# Editing a minibinder against a HupH protein

The target is a HupH hydrogenase expression protein C-terminal domain-containing protein from Pseudomonadota.

Target sequence: MPSINSDDEPWRGNALPLLNEIRHALEQLLSSGETTVIDLGALPMGPQDEAELLAALGTGEVDATINAGGPSSVRETAFHGVWLVTHRNELDEIVARFVEVAFVPELLMSQPEDVADSIAALAKNLGVEQNIRK

Starting binder: PRPLTKQERKERKLLLYLLRQMAEEGRRQGFPRYERLMEETVEKSEEGEFKEALEAFERAEEVNGELANGILGIPEMIAKLI

Backbone model:
């Protein structure tokens, strides 16, 4: 569907320049693989501008929660490759919010050290020997 | 450095993500001393040297407290991993 024309767009305030930057970041992602992270808390936006941005980004298919001292969420927006990353503290208060432009958000990627632990743990559960170490 | 538990490695992963964004914000705003101290904080956290990471963070805060306080709770996250 074509977008609503520019005369009555609901996100004409400070959200519009940021949406254009996100579009540019998507072009960079597709052309070069380069990712972008935008710290929403570092921008000169009021709460209304932020709400308009978040409403314009919408929701997509993926919603993940990461529990690392407090719930952090990684949510796909309505735009593939555009992710909303929200960090909350132990009191469930939002401490940081980012827009990440990436094929897969960084926080969702398994780390090699954790994968190595899984190999060892799975081998133990299966009763097999682990790899020889130097 | 001491081995981290599984939960502590998850906490370090989140901490590193946040610290990298703080370093990048220092770069964007033109604070290279702050940026280098945040990069040191990242490096020490990756190495499991959390006492040194906290010291580097505190030096970055002395250079630019507004940026260092842009995400609340970071020193507490580092200290928890010591």

All structures and binding outcomes here are computed, not measured.

## Phenylalanine in place of Gln21

The binder's Gln21 rests against the target's Val37 and Phe98. Would phenylalanine suit these nonpolar neighbours?

The variant ranks far worse, so the starting design remains the incumbent, the best so far. The model cannot place the variant reliably; the ring may be too bulky.

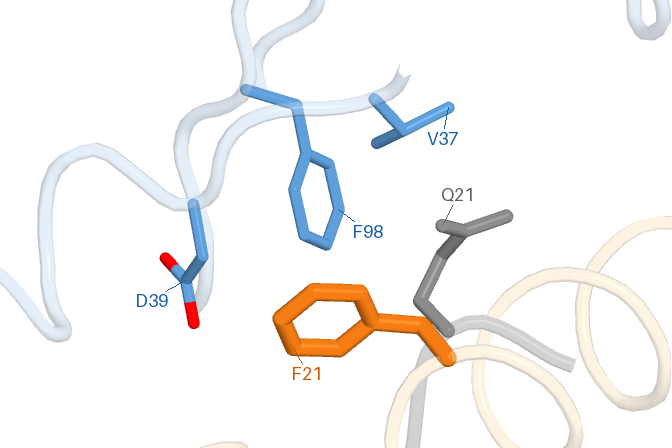
Phenylalanine (orange) in place of Gln21 (gray), with target Val37, Asp39 and Phe98 (blue). Only one of the repeated predictions is pictured each time, with dashes for its possible hydrogen bonds; some don't hold up in repeat predictions, and the text doesn't count them.

## Glycine in place of Tyr17, lysine in place of Arg28

Binder Tyr17 contacts target Val85, Phe98, Glu106 and Leu107 and hydrogen-bonds to Glu100, while binder Arg28 bonds to target Val37's backbone. How do glycine and lysine compare?

They are predicted to impair binding severely. No dependable pose emerges. Losing the ring is a plausible cause, though neither edit is isolated.

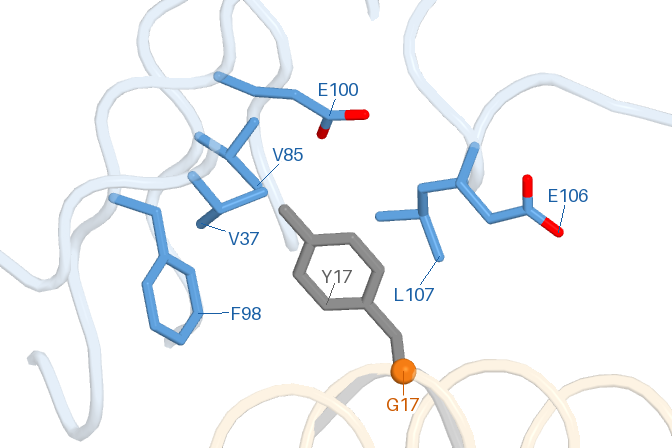
Glycine in place of Tyr17, with target Phe98, Glu100 and Leu107.

## Phenylalanine in place of Leu14

Leu14, on the binder's first helix, sits against target Ala68, His87 and Leu107. What does a larger hydrophobic residue do?

By the model, this variant is far less likely to bind. Its placement is uncertain, perhaps because the site cannot accommodate a rigid ring.

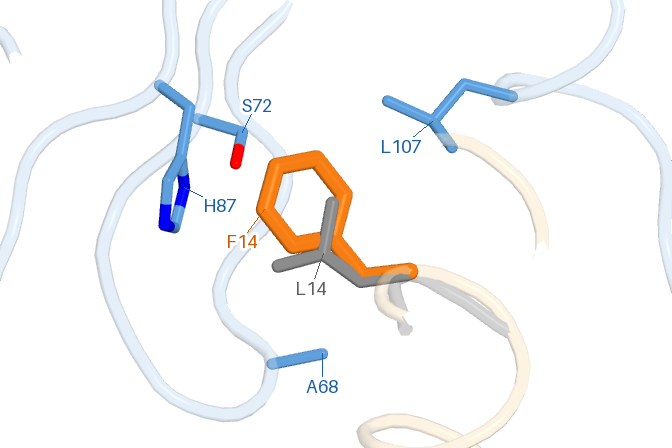
Phenylalanine in place of Leu14, with target Ala68, His87 and Leu107.

## Threonine in place of Leu14, valine in place of Gln21

What if smaller, branched residues face the target surfaces that binder Leu14 and Gln21 cover?

The pair ranks worse. Valine contacts target Val37, Asp39 and Phe98, but threonine only grazes its neighbours. Binder Tyr17 gains packing against target Glu100, while binder Leu18 loses target His87. Looser packing around that histidine may be the cost.

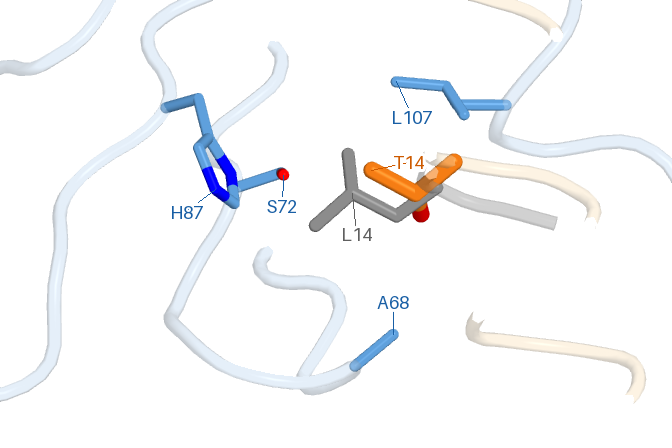
Threonine in place of Leu14, with target Ala68, Ser72, His87 and Leu107.

## Lysine in place of Arg9, leucine in place of Tyr17

Binder Arg9 touches target Glu113 and forms salt bridges with Asp114 and Asp117. Can lysine supply that charge while leucine takes the tyrosine's largely nonpolar site?

These edits are expected to hurt greatly, and no reliable complex results. Leucine lacks tyrosine's hydroxyl and lysine lacks arginine's forked tip; either could matter.

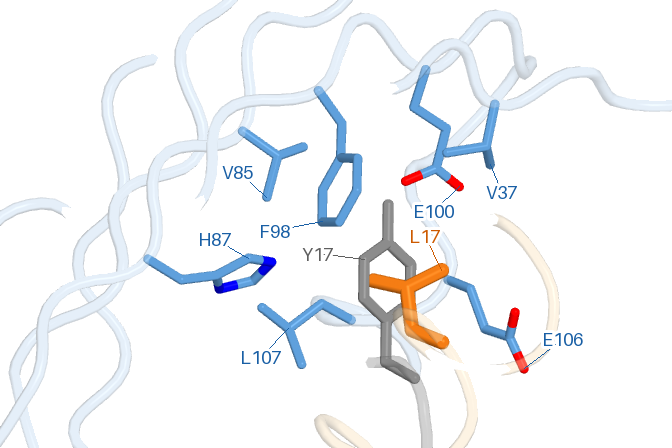
Leucine in place of Tyr17, with target Val85, Phe98 and Glu100.

## Glutamine in place of Tyr17

Binder Tyr17 hydrogen-bonds to target Glu100. Can glutamine, another hydrogen-bond donor, stand in?

It ranks worse, with no trustworthy pose. The tyrosine's nonpolar packing probably matters too.

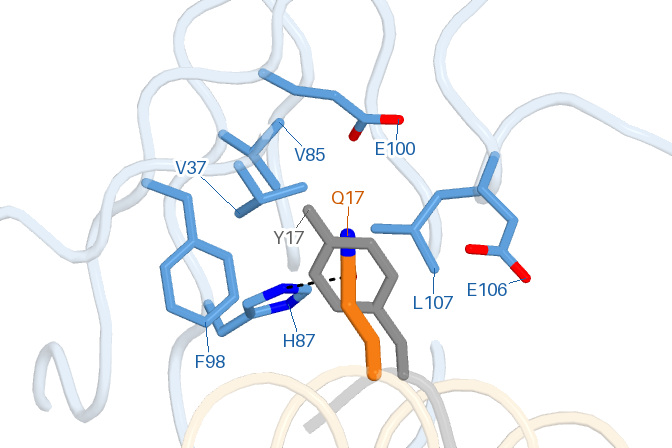
Glutamine in place of Tyr17, with target Phe98, Glu100 and Leu107.

## Valine in place of Lys10, tyrosine in place of Gln21

Binder Lys10 hydrogen-bonds to target Asn67's backbone, and binder Gln21 meets target Val37 and Phe98. How do valine and tyrosine fare?

Together they are predicted to impair binding. The pose is unresolved, but the result fits a dislike of rings at binder position 21.

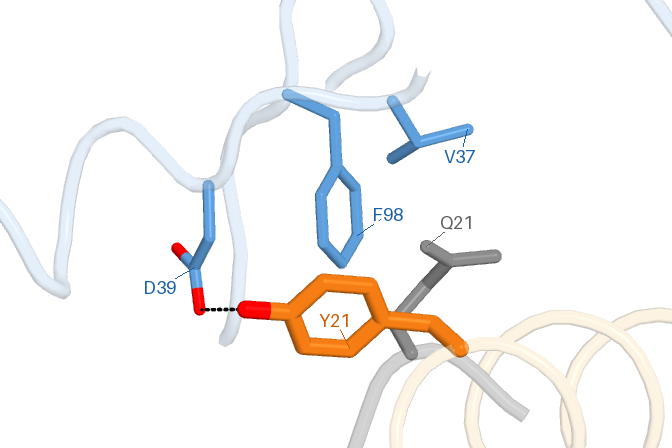
Tyrosine in place of Gln21, with target Val37, Asp39 and Phe98.

## Methionine in place of Lys13, phenylalanine in place of Leu14

Binder Lys13 bonds to the target backbone at Leu107 and Met109 and touches Gln111. What happens when it becomes methionine and the neighbouring leucine becomes phenylalanine?

The variant ranks worse and has no settled placement. Methionine cannot donate those hydrogen bonds, though phenylalanine alone already does harm.

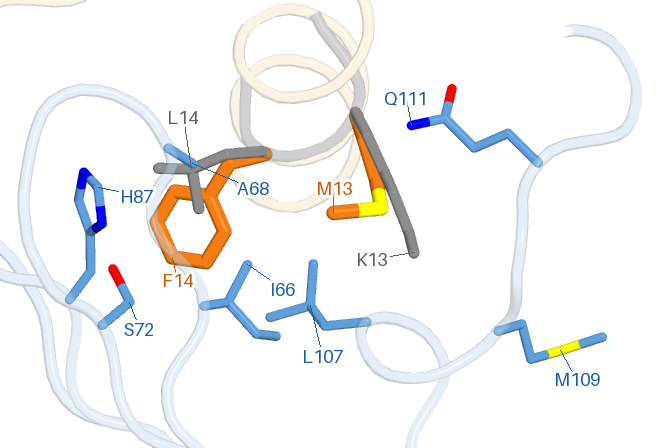
Methionine and phenylalanine in place of Lys13 and Leu14, with target His87, Leu107 and Met109.

## Asparagine in place of Lys10, isoleucine in place of Tyr17

Can asparagine take over the bond to target Asn67 while isoleucine occupies the site beside target Phe98 and Leu107?

The ranking is about level, and the incumbent stays. Asparagine keeps the bond, touches target Ala68 and adds a bond to Gln111. Isoleucine reaches only target Glu106 and Leu107, and binder Glu25 loses target Ala42. Gains may offset losses.

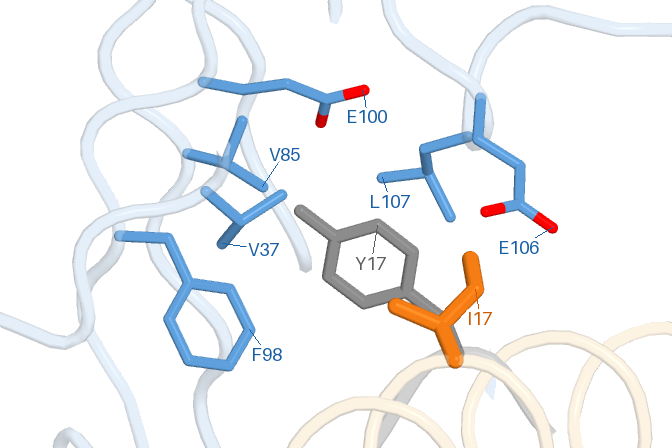
Isoleucine in place of Tyr17, with target Phe98, Glu106 and Leu107.

## Tryptophan in place of Ile71

Ile71, in a binder loop, lies against target Ala96. What does the largest side chain do here?

Tryptophan is expected to hurt badly. The model finds no convincing arrangement, possibly for lack of room against the target's strand.

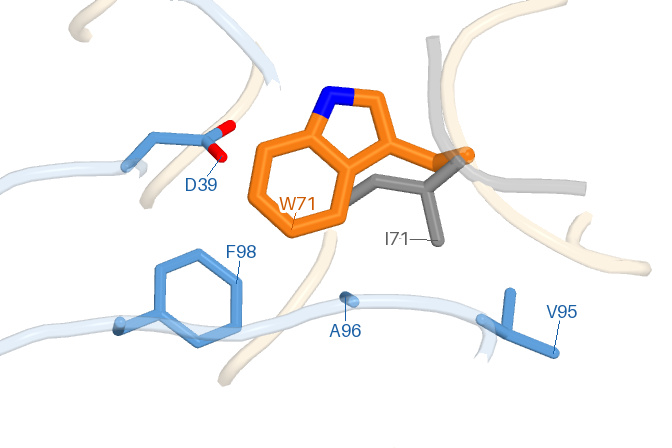
Tryptophan in place of Ile71, laid onto the incumbent's pose, with target Val95, Ala96 and Phe98.

## Alanine in place of Arg12, tyrosine in place of Leu72

Binder Arg12 forms a salt bridge with target Glu113, and binder Leu72 just brushes target Val95. What comes of shrinking one and enlarging the other?

Binding becomes less likely, by the model. With no dependable pose, both the missing charge and the added bulk remain suspects.

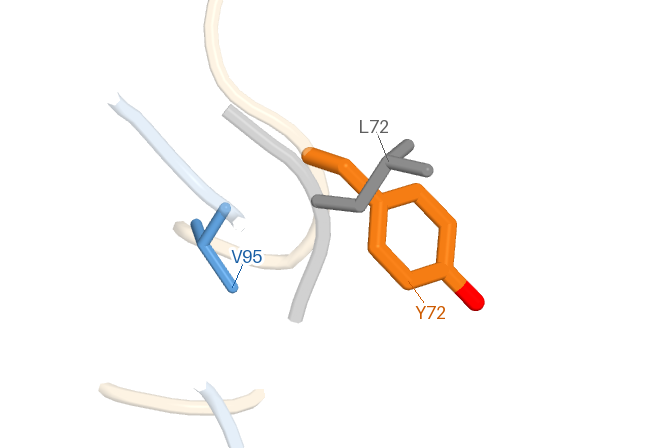
Tyrosine in place of Leu72, with target Val95.

## Isoleucine in place of Gln21, proline in place of Leu72

How does the binder fare with isoleucine facing target Val37 and Phe98, and proline where leucine skims target Val95?

It ranks better and becomes the incumbent. Isoleucine keeps both contacts and adds target Asp39, while proline settles against Val95. Compact packing, a stiffer loop or both may be responsible.

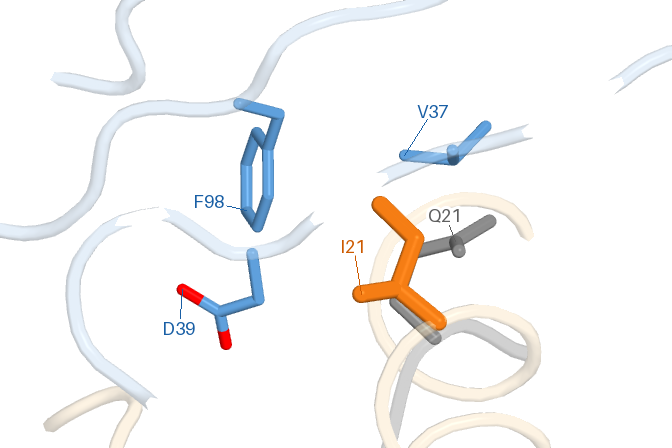
Isoleucine in place of Gln21, with target Val37, Asp39 and Phe98.

## Lysine in place of Gln7

Binder Gln7 scarcely reaches target Ala68 and Gly69. Does a positive charge matter here?

Predicted binding is essentially unchanged, and the edit is dropped. Lysine makes no lasting target contact, which probably explains the indifference.

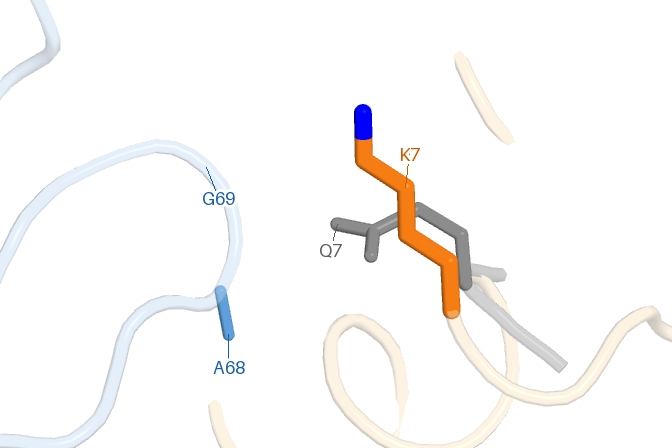
Lysine in place of Gln7, with target Ala68 and Gly69.

## Tyrosine in place of Lys13, methionine in place of Ile21

Binder Lys13 holds the target backbone at Leu107 and Met109, and binder Ile21 covers target Val37, Asp39 and Phe98. What do tyrosine and methionine offer?

They are expected to hurt. Tyrosine bonds instead to target Gln111 and Glu106's backbone, and methionine misses Asp39. Binder Glu25 picks up that aspartate, but binder Leu14 loses target Leu107. The new contacts apparently fail to repay the old.

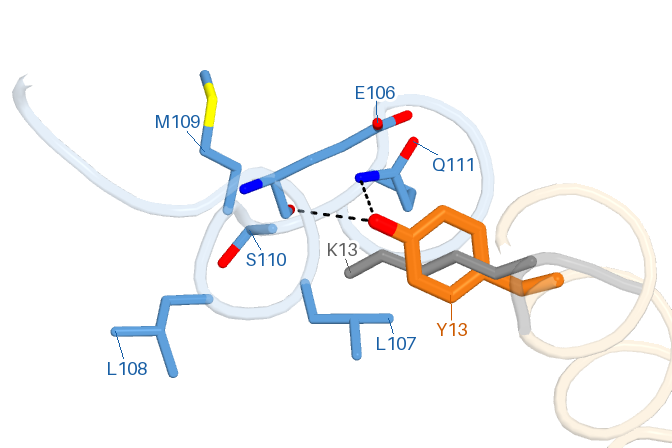
Tyrosine in place of Lys13, with target Glu106, Leu107, Met109 and Gln111.

## Valine in place of Leu18, glutamate in place of Lys80

Binder Leu18 contacts target His87 and Phe98, and binder Lys80 pairs with target Glu90. What follows from shortening the first and reversing the second's charge?

The variant ranks about the same and is not kept. Valine only brushes Phe98, and glutamate sits near the like-charged Glu90. These contacts do not explain the tie.

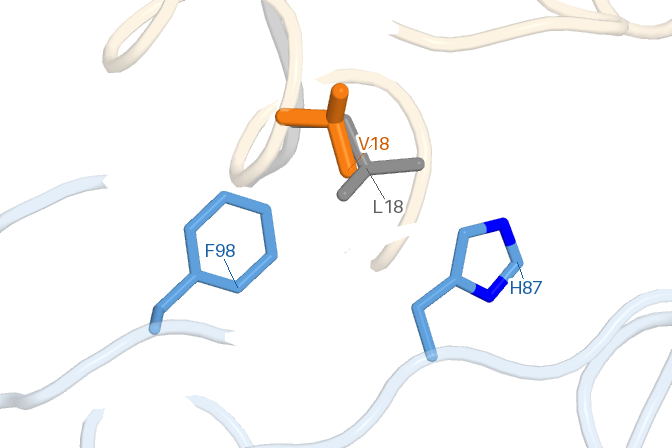
Valine in place of Leu18, with target His87 and Phe98.

## Tyrosine in place of Ile21, valine in place of Gly70

Binder Gly70 hardly meets target Val95. What if it gains a side chain while tyrosine takes isoleucine's spot beside target Val37?

The pair is predicted to impair binding. Tyrosine hydrogen-bonds to target Asp39 and keeps Phe98 but loses Val37; valine merely grazes Asp39. Binder Glu25 also leaves target Ala42. Again, a ring may fit poorly.

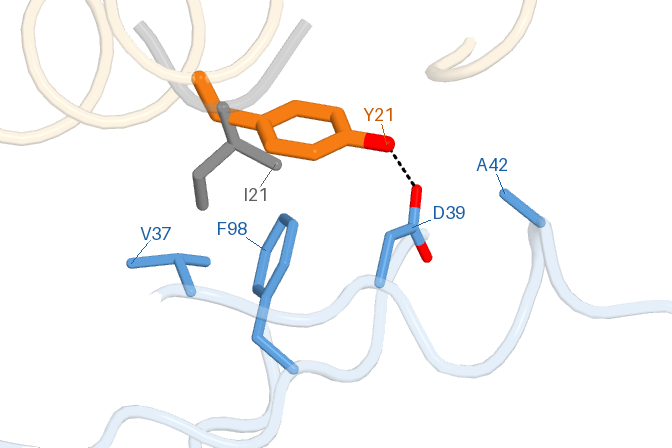
Tyrosine in place of Ile21, with target Val37, Asp39 and Phe98.

## Valine in place of Leu14, arginine in place of Gly70

The incumbent's Leu14 touches target Ala68 and Leu107, while its Gly70 contacts almost nothing. How do valine and arginine compare?

This variant is more likely to bind, by the model, and becomes the incumbent. Valine retains only Ala68. Arginine forms a salt bridge with target Asp39, bonds to Gly41's backbone and rests against Gly41 and Ala42. That foothold plausibly helps, although neither edit is tested alone.

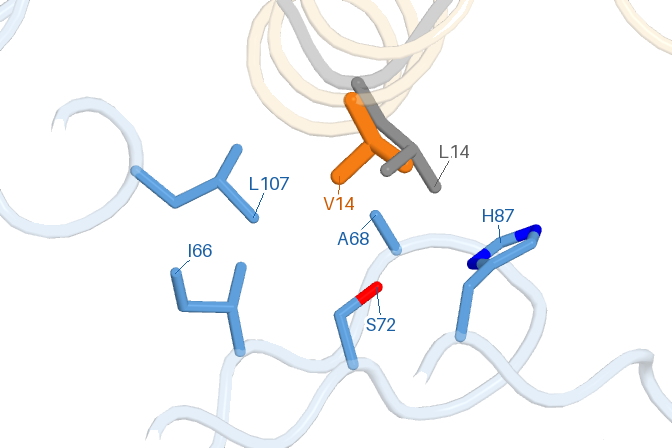
Valine in place of Leu14, with target Ala68, His87 and Leu107.

## Glutamate in place of Ile21

Binder Ile21 lies against target Val37, Asp39 and Phe98. What does an acidic residue do there?

It is predicted to improve binding and is carried forward. Glutamate touches Val37 and Phe98, presumably through its nonpolar stem, and leaves Asp39. The contacts alone do not account for the gain.

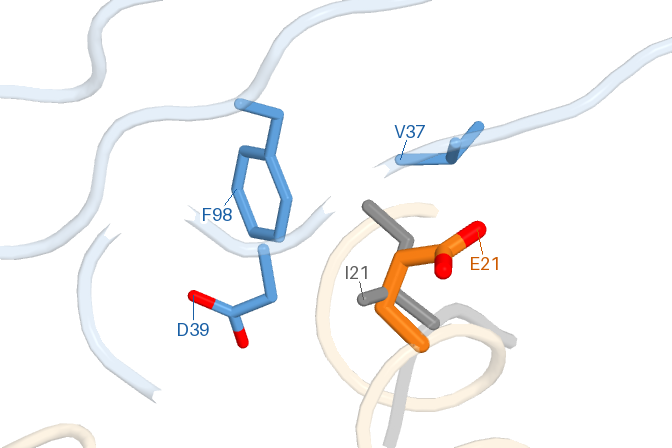
Glutamate in place of Ile21, with target Val37, Asp39 and Phe98.

## What the predictions favor

The best design carries Val14, Glu21, Arg70 and Pro72. It ranks far better than the start, with a confidently modelled interface.

Final binder: PRPLTKQERKERKVLLYLLREMAEEGRRQGFPRYERLMEETVEKSEEGEFKEALEAFERAEEVNGELANRIPGIPEMIAKLI

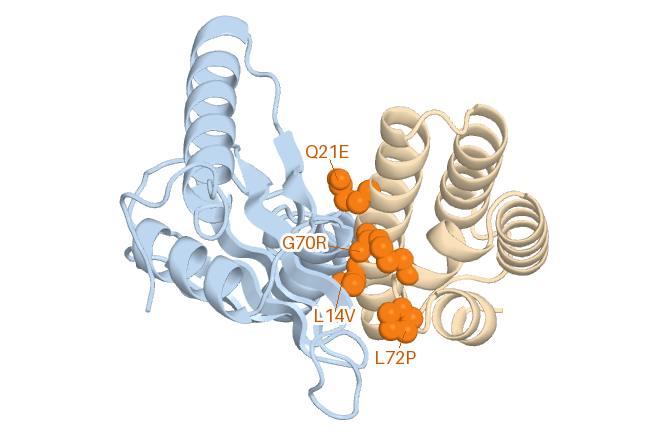
The final complex, with the target pale blue, the binder pale orange and changed side chains as orange spheres.

The binder's first helix carries most of the interface. The predictions favor keeping its Arg9, Arg12 and Arg20 opposite the target's acidic Glu106, Glu113, Asp114 and Asp117, with hydrogen-bond donors at binder positions 10 and 13 reaching the target backbone. Binder Tyr17 supplies broad packing and a hydrogen bond; among its replacements, only isoleucine, paired with asparagine at 10, holds level.

Binder position 14 suits leucine or valine, and position 21 favors glutamate over isoleucine when Arg70 is present. Farther along, the favored binder sets Arg70, Ile71 and Pro72 against target Asp39, Ala96 and Val95, respectively. Binder positions 7, 18 and 80 tolerate the edits tried.

Above all, the predictions discourage new aromatic bulk: every variant adding an aromatic ring at binder position 13, 14, 21, 71 or 72 ranks worse, and single edits isolate that penalty at 14, 21 and 71.